# Fitting a helical minibinder to a PadR-family regulator

This site on a PadR-family transcriptional regulator from Bacillota posed a problem of mixed chemistry: exposed tyrosines lay among acidic and basic side chains. A binder had to cover the rings without depriving nearby charges of water or a polar partner. All structures and outcomes here reflect computational predictions of the interface, and none was measured in a laboratory.

Target sequence: MNTQLKKGILELCVLSVISKHDSYGYEIIDQIKDKIPMSEGTIYPMLRRLKNDKYLEDYTEQSESGPSRKYYKITDEGKKYLHSQLEDYKKLVESVKVLLEEGF

Starting binder, 75 residues: SPKAFIAALRRRAQELSNEASIVYLELERAADENEGSEDPEVQAEIERLEQKWIDLSNEAIGLSKLAKELAEAFA

The two are predicted to dock like this:
Amino acid sequence: MNTQLKKGILELCVLSVISKHDSYGYEIIDQIKDKIPMSEGTIYPMLRRLKNDKYLEDYTEQSESGPSRKYYKITDEGKKYLHSQLEDYKKLVESVKVLLEEGF
Amino acid sequence: SPKAFIAALRRRAQELSNEASIVYLELERAADENEGSEDPEVQAEIERLEQKWIDLSNEAIGLSKLAKELAEAFA
């Protein structure tokens, strides 16, 4: 699989997970690892980029029984981005599925 | 006993999750202190910290899932 394509898919998955509830890194990994292979692309640079692009914001929360944790929250701009990209992805996947099943 | 074994799994999972959180904060600090750097040694350290965080997280997740499965089996 092309590295750029894989990173794009993982980005949508990460945004989708965070859009359902504010999440810290452990939770993001837990939600994704059984569904998408976590290979050469790294999640941390992606989270950092999404924050820099204003699609995520972060905050630190103290755990009762452990170290502080960095939570990520999706912004309104992130939600708009996610919904737009997800719609485009769904249309692409359906089109590709049709062409591959019927041949070229 | 099954309850004692399940409790031990959960305690170990919590320890690994706590360690992963510490590594994550180290990773974030390293990335912040070296923002914009293209130094290969800096990039290698950031990649090492991320891999350590992922490995600890996966181990914690695995133990938590095993403890949950066993708790349901013995409920």
């Amino acid at each position: 699989m092309n590295t750029q394509l894989k990173k794009g898919i993982l980005e949508l998955c990460v945004l989708s997970v965070i859009s359902k509830h504010d999440s810290y890194g452990y939770e993001i990994i837990d939600q994704i690892k059984d569904k998408i292979p976590m290979s050469e692309g790294t999640i941390y640079p992606m989270l950092r980029r999404l924050k820099n692009d204003k699609y995520l914001e972060d905050y630190t929360e103290q755990s009762e029984s452990g170290p502080s944790r960095k939570y990520y929250k999706i912004t309104d701009e992130g939600k708009k981005y996610l919904h737009s990209q997800l719609e485009d992805y769904k249309k692409l996947v359906e089109s590709v599925k049709v062409l591959l099943e019927e041949g070229f | 006993s099954p309850k004692a074994f399940i409790a031990a799994l959960r305690r170990r999972a919590q320890e690994l999750s706590n360690e992963a959180s510490i590594v994550y904060l180290e990773l974030e600090r390293a990335a912040d202190e070296n923002e914009g750097s293209e130094d290969p040694e800096v990039q290698a350290e950031i990649e090492r910290l991320e891999q350590k965080w992922i490995d600890l997280s996966n181990e914690a997740i695995g133990l938590s899932k095993l403890a949950k499965e066993l708790a349901e089996a013995f409920a």

The binder met the target with two helices. Helix 1 ran past target Tyr44, Arg48 and the stretch from Pro67 to Lys70, while helix 2 lay against target Tyr26, Ile29 and their neighbors. Each mutant was built on the incumbent, the best design up to that point, and compared with it.

## 1. N18E

With N18E, predicted affinity fell, and the starting design remained the incumbent. Binder Asn18, on helix 1, had rested against Pro67 in a target loop. The longer, charged glutamate could not be placed reliably, so its contacts offered no firm explanation.

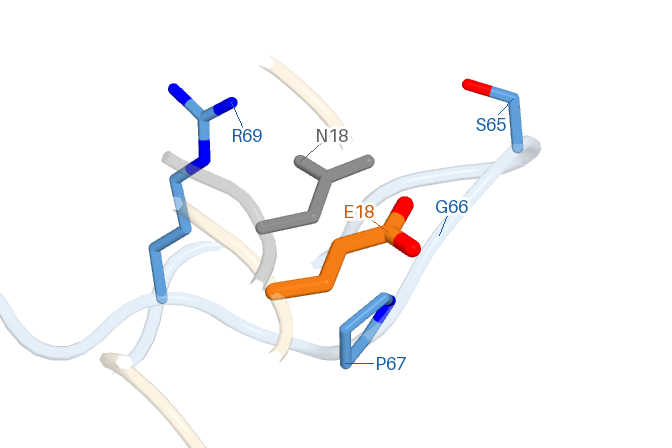
N18E is shown near target Pro67 and Arg69, with the old side chain gray, the new one orange and target residues blue. Each close-up shows one of several predicted models, with close polar atoms joined by dashes; the description keeps to bonds found in a majority of the models.

## 2. E28D

E28D was predicted to strengthen binding greatly, and this mutant became the incumbent. On helix 1, binder Glu28 had formed a salt bridge with target Lys70. Aspartate kept that bridge, added another to target Arg48, hydrogen-bonded to target Tyr44 and nestled against both Tyr44 and Lys70.

Removing one methylene probably put the same charge where more partners could share it. That apparently outweighed the continued closeness of negative target Asp58 and the loss of binder Glu35's bridge to Arg48.

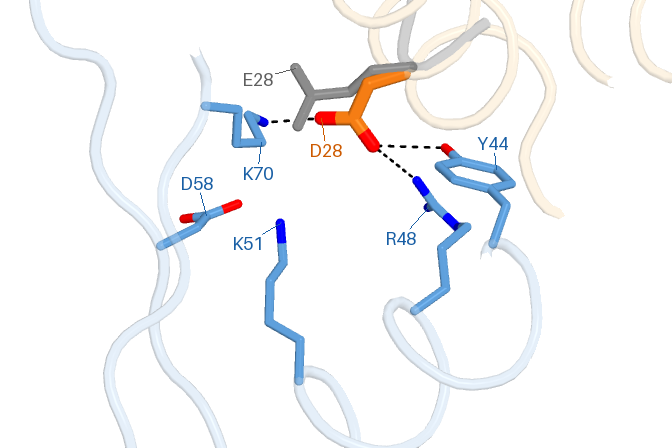
E28D is shown among target Tyr44, Arg48, Asp58 and Lys70.

## 3. E35I/I61N

Predicted affinity fell sharply with E35I/I61N, and the pair was dropped. Binder loop position 35 only grazed target Arg48 before and after. On helix 2, Ile61 had covered target Tyr26, Ile29 and Asp30, whereas asparagine lost Ile29. Binder Ser57 gained contact with target Tyr26, and binder Glu50 left target Tyr44. Poorer hydrophobic cover at 61 was a plausible cause, although neither substitution was tested alone.

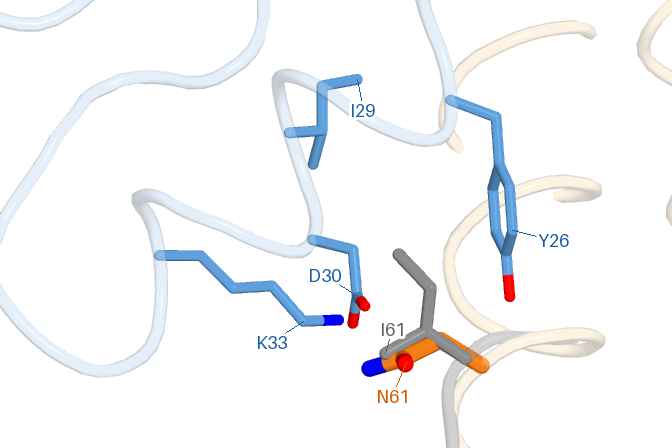
I61N is shown with target Tyr26, Ile29, Asp30 and Lys33.

## 4. L27F

L27F was predicted to weaken binding and was not kept. Both side chains at this helix 1 position leaned on target Tyr44. With phenylalanine, however, binder Asp28 lost its salt bridge to target Arg48, and binder Ala31 lost contact with that arginine. The bulkier ring may have disturbed this cluster, at a cost that a restored bridge from binder Glu35 to Arg48 did not repay.

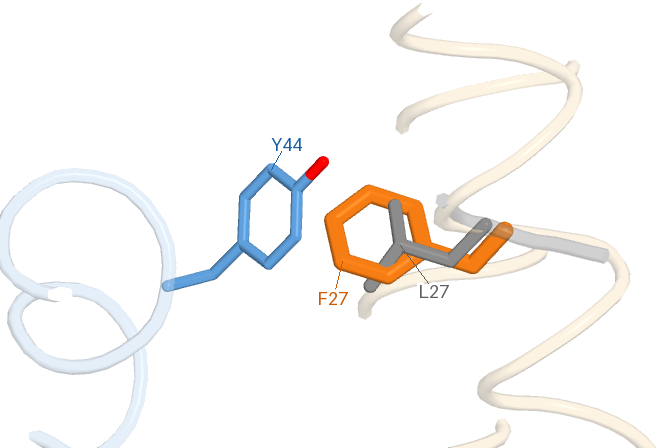
L27F is shown beside target Tyr44.

## 5. Q14R

Q14R left predicted affinity essentially unchanged, so the incumbent stayed. Binder Gln14, on helix 1, had only brushed target Arg69, and arginine found no lasting partner. The position seemed too peripheral for the added charge to matter.

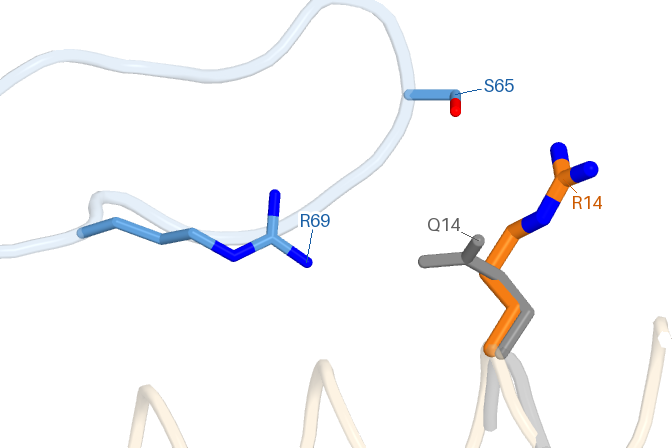
Q14R is shown with target Ser65 and Arg69.

## 6. N18L

The N18L substitution lowered predicted affinity and was set aside. In the incumbent, binder Asn18 both touched target Pro67 and hydrogen-bonded to target Arg69. Leucine, similar in size but nonpolar, kept only the proline contact, suggesting that a well-placed polar group mattered here.

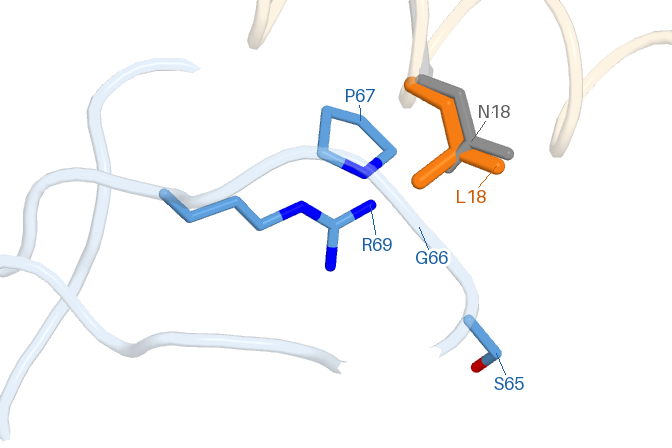
N18L is shown beside target Gly66, Pro67 and Arg69.

## 7. I54L/N58H

Predicted affinity held steady with I54L/N58H, and neither helix 2 substitution was retained. Binder Leu54 kept isoleucine's contact with target Glu40 and also reached target Ile29. Binder His58 lay against target Lys33 but gave up asparagine's hydrogen bonds to Lys33 and Glu40. Added packing may have offset the lost polar bonds.

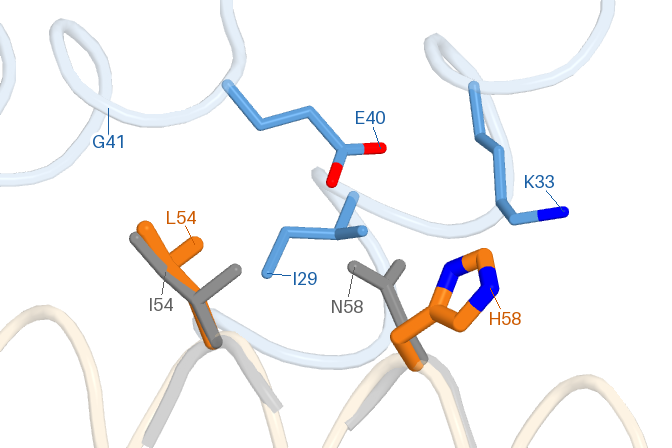
I54L and N58H are shown with target Ile29, Lys33 and Glu40.

## 8. E50N

Predicted affinity rose with E50N, which joined E28D in the incumbent. Binder Glu50, on helix 2, had lain against target Tyr44, while asparagine instead hydrogen-bonded to the backbone of target Gly41. An amide can donate a hydrogen bond, unlike a charged carboxylate, and is easier to remove from water. Either property could have helped.

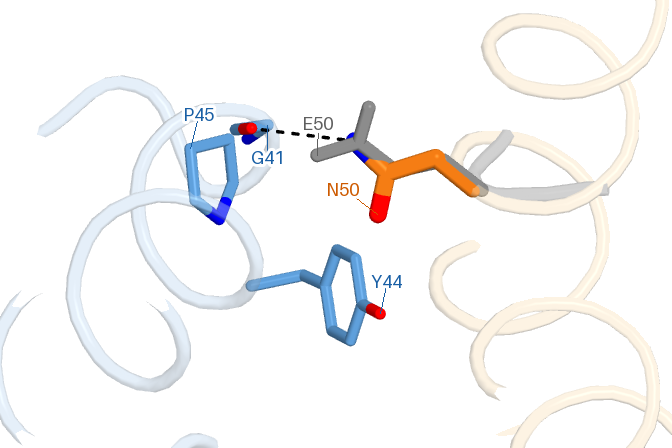
E50N is shown near target Gly41, Tyr44 and Pro45.

## 9. N18D

N18D made no appreciable difference to predicted affinity and was not adopted. Binder Asp18 stayed against target Pro67 and replaced the hydrogen bond to target Arg69 with a salt bridge. Since glutamate had fared poorly in the starting design, a short side chain able to engage the arginine seemed more important than charge.

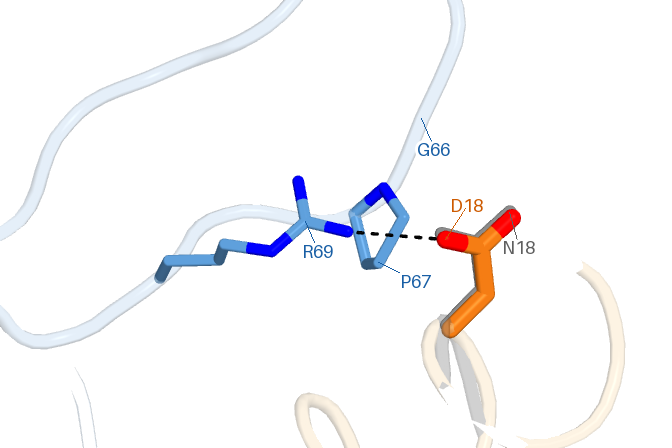
N18D is shown with target Gly66, Pro67 and Arg69.

## 10. S57R

S57R was predicted to weaken binding, leaving the incumbent in place. Binder Ser57, on helix 2, had scarcely reached target Tyr26 and Ile29. Arginine pressed against both, hydrogen-bonded to the Tyr26 backbone and formed salt bridges with target Asp30 and Glu40.

It also brought positive charge close to target Lys33. Binder Asn58 lost its hydrogen bond to that lysine, binder Asn18 lost its bond to target Arg69, and Tyr26 traded binder Ala60 for Ala20. Repulsion and rearrangement may have cost more than the new contacts supplied.

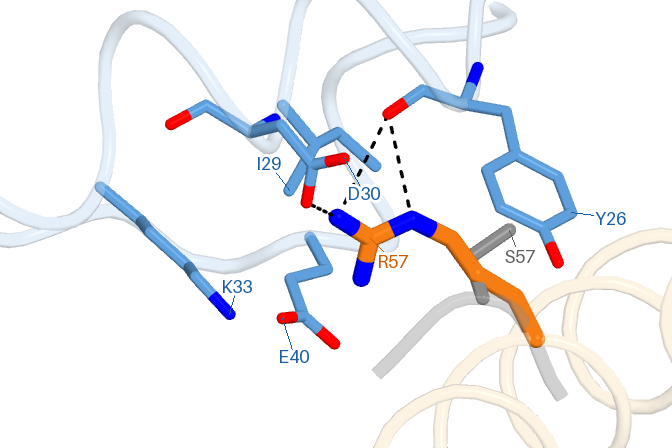
S57R is shown among target Tyr26, Ile29, Asp30, Lys33 and Glu40.

## 11. I61M

With I61M, predicted affinity stayed level, and isoleucine was retained. Methionine covered the same target residues, Tyr26, Ile29 and Asp30, so another nonpolar chain appeared able to do the job. Binder Ser57 gained contact with Tyr26, while binder Lys65 lost its salt bridge to target Asp34.

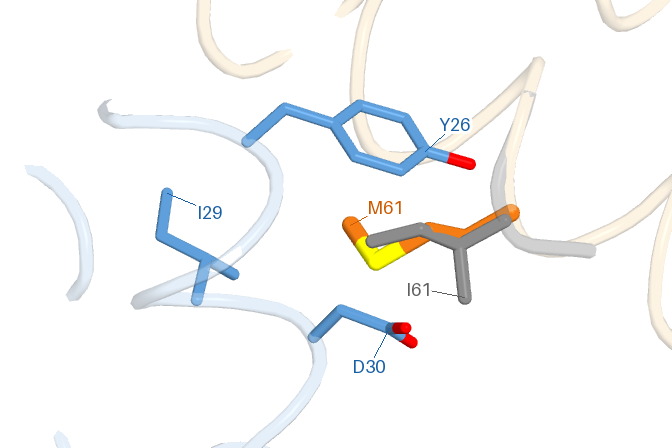
I61M is shown with target Tyr26, Ile29 and Asp30.

## 12. S17I/S64K

S17I/S64K was predicted to strengthen binding, and both substitutions entered the incumbent. On helix 1, binder Ser17 had touched target Tyr26, and isoleucine extended that contact to target Tyr24. Position 64, on helix 2, only skimmed Tyr26 with either side chain. Binder Ile61 also reached target Lys33, while binder Trp53 and Ala60 lost target Ile43 and Tyr26, respectively. Nonpolar cover for the tyrosines was the likelier benefit, but S17I was never tested alone.

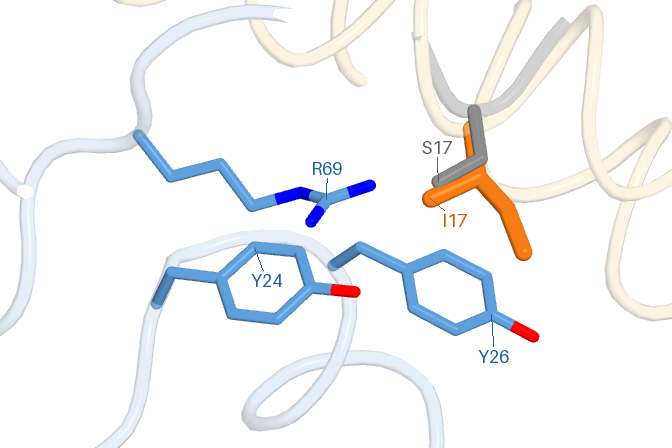
S17I is shown near target Tyr24, Tyr26 and Arg69.

## 13. K64Y

K64Y had little effect on predicted affinity, so lysine stayed. Like binder Lys64, the tyrosine made only glancing contact with target Tyr26. An aromatic ring apparently added little from this outlying position.

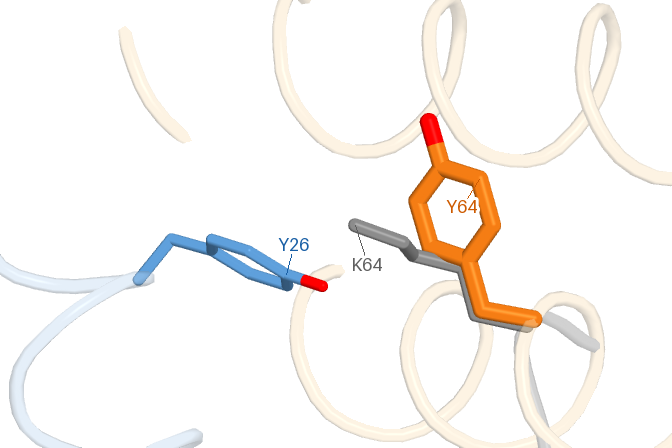
K64Y is shown with target Tyr26.

## 14. N18D

Repeated on the newer incumbent, N18D again left predicted affinity about the same and was not kept. Contact with target Pro67 persisted, and the hydrogen bond to target Arg69 again became a salt bridge. Having isoleucine next door at binder position 17 did not seem to alter this exchange.

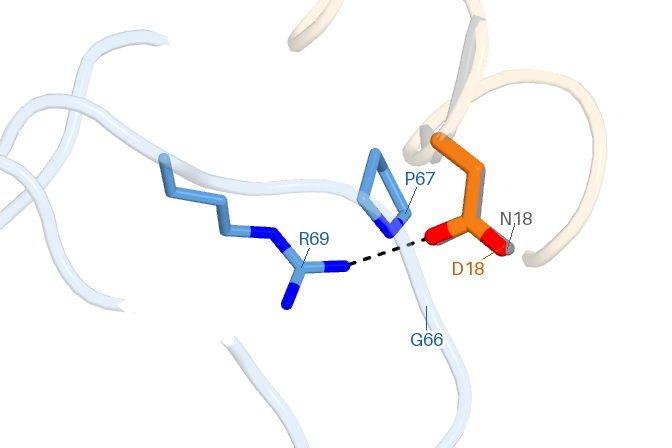
N18D is shown beside target Gly66, Pro67 and Arg69.

## 15. S21D/I54L

Predicted affinity hardly moved with S21D/I54L, and the incumbent stood. On helix 1, binder Asp21 replaced serine's hydrogen bond to target Arg69 with a salt bridge. Meanwhile, binder Asn18 lost its bond to that arginine, and binder Ile17 lost target Tyr24. Binder Leu54 matched isoleucine's contacts with target Ile29 and Glu40. The new bridge may simply have displaced interactions of similar worth.

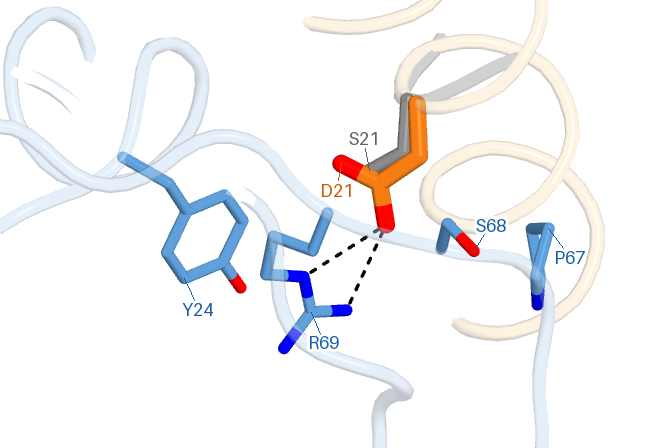
S21D is shown with target Tyr24, Pro67, Ser68 and Arg69.

## 16. N18S/N50Y

For N18S/N50Y, predicted affinity fell, and both substitutions were discarded. Binder Ser18 touched target Pro67 but lacked asparagine's hydrogen bond to target Arg69. Where binder Asn50 had bonded only to target Gly41, tyrosine bonded to the backbone of target Glu40, Gly41 and Thr42 and lay across Gly41, Tyr44 and Pro45. The lost Arg69 bond echoed N18L, but a cost of accommodating the large ring could not be excluded.

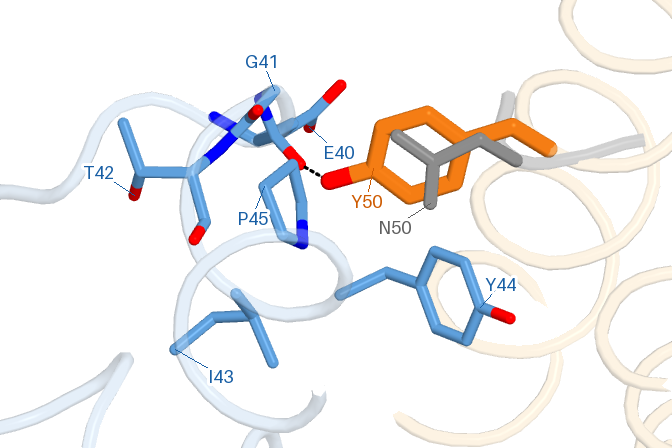
N50Y is shown along the target stretch from Glu40 to Pro45.

## 17. E35D

E35D was predicted to leave binding much as it was, and glutamate remained. Either acid in this binder loop made only marginal contact with target Arg48. The shortening that had mattered so much at position 28 probably had little to act on here.

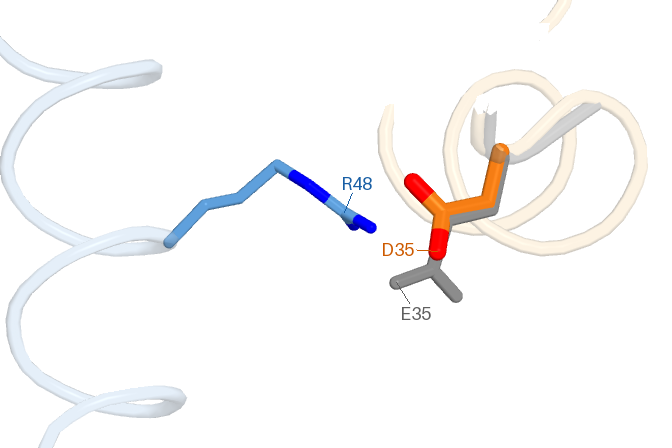
E35D is shown near target Arg48.

## 18. I61F

Predicted affinity was similar with I61F, which was not carried forward. Binder Ile61 had contacted target Tyr26, Ile29, Asp30 and Lys33, whereas phenylalanine lay over Asp30, Lys33 and Asp34. Binder Ser57 and Lys64 picked up contact with Tyr26, perhaps compensating. Losing Ile29 contact was therefore not necessarily costly in itself.

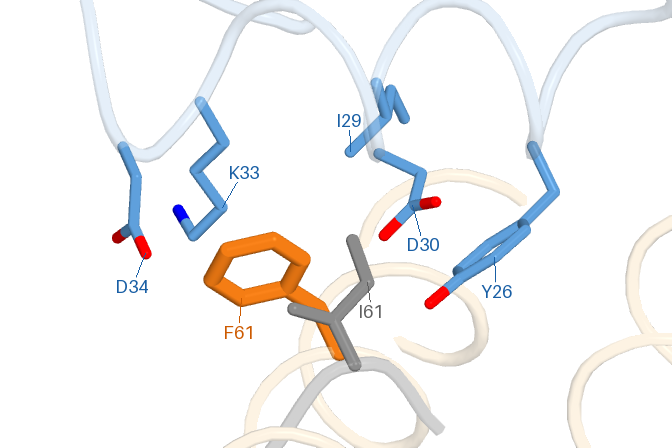
I61F is shown with target Tyr26, Ile29, Asp30, Lys33 and Asp34.

## 19. A31E/I61E

A31E/I61E was predicted to weaken binding and was rejected. On helix 1, binder Glu31 touched target Tyr44 and Arg48, as alanine had. Binder Glu61 lost target Tyr26 and Ile29 and placed negative charge near target Asp30 and Asp34. Repulsion and reduced hydrophobicity at 61 were plausible causes, though the effects of the substitutions could not be separated.

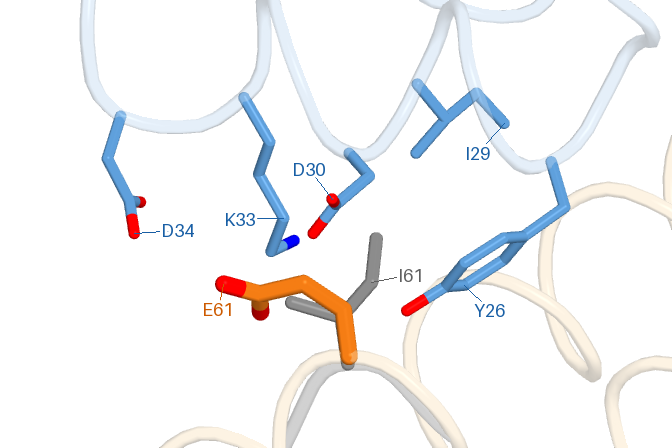
I61E is shown among target Tyr26, Ile29, Asp30, Lys33 and Asp34.

## The resulting design and what the target favors

The best design overall was mutant 12, carrying S17I/E28D/E50N/S64K. Its interface was modelled with confidence, and its predicted affinity stood far above that of the start.

Final sequence: SPKAFIAALRRRAQELINEASIVYLELDRAADENEGSEDPEVQAEIERLNQKWIDLSNEAIGLKKLAKELAEAFA

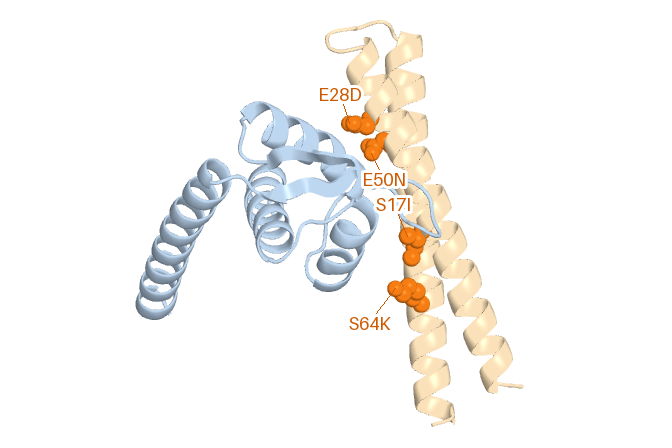
The whole final complex is shown with the target pale blue, the binder pale orange and the side chains that differ from the start as orange spheres.

On helix 1, the predictions most clearly favored a short acid, Asp28, among target Tyr44, Arg48 and Lys70. They preferred leucine to phenylalanine at binder position 27, and asparagine or aspartate at 18 to engage target Arg69, with serine or aspartate tolerated at 21. Binder Ile17, over target Tyr24 and Tyr26, was favored in combination with binder Lys64.

On helix 2, they favored a small amide at 50 beside the backbone of target Gly41, and a hydrophobic residue at 61, where isoleucine, methionine and phenylalanine performed alike. Binder Tyr24, Asp32 and Trp53 also formed part of the interface but were never varied, while single substitutions at peripheral positions 14, 35 and 64 changed little.

The predictions argued against glutamate or leucine at binder position 18, arginine at 57 and, on the evidence of paired substitutions, asparagine or glutamate at 61. Overall, they favored short, well-placed polar groups alongside nonpolar cover, and disfavored added bulk that disturbed neighboring salt bridges and hydrogen bonds.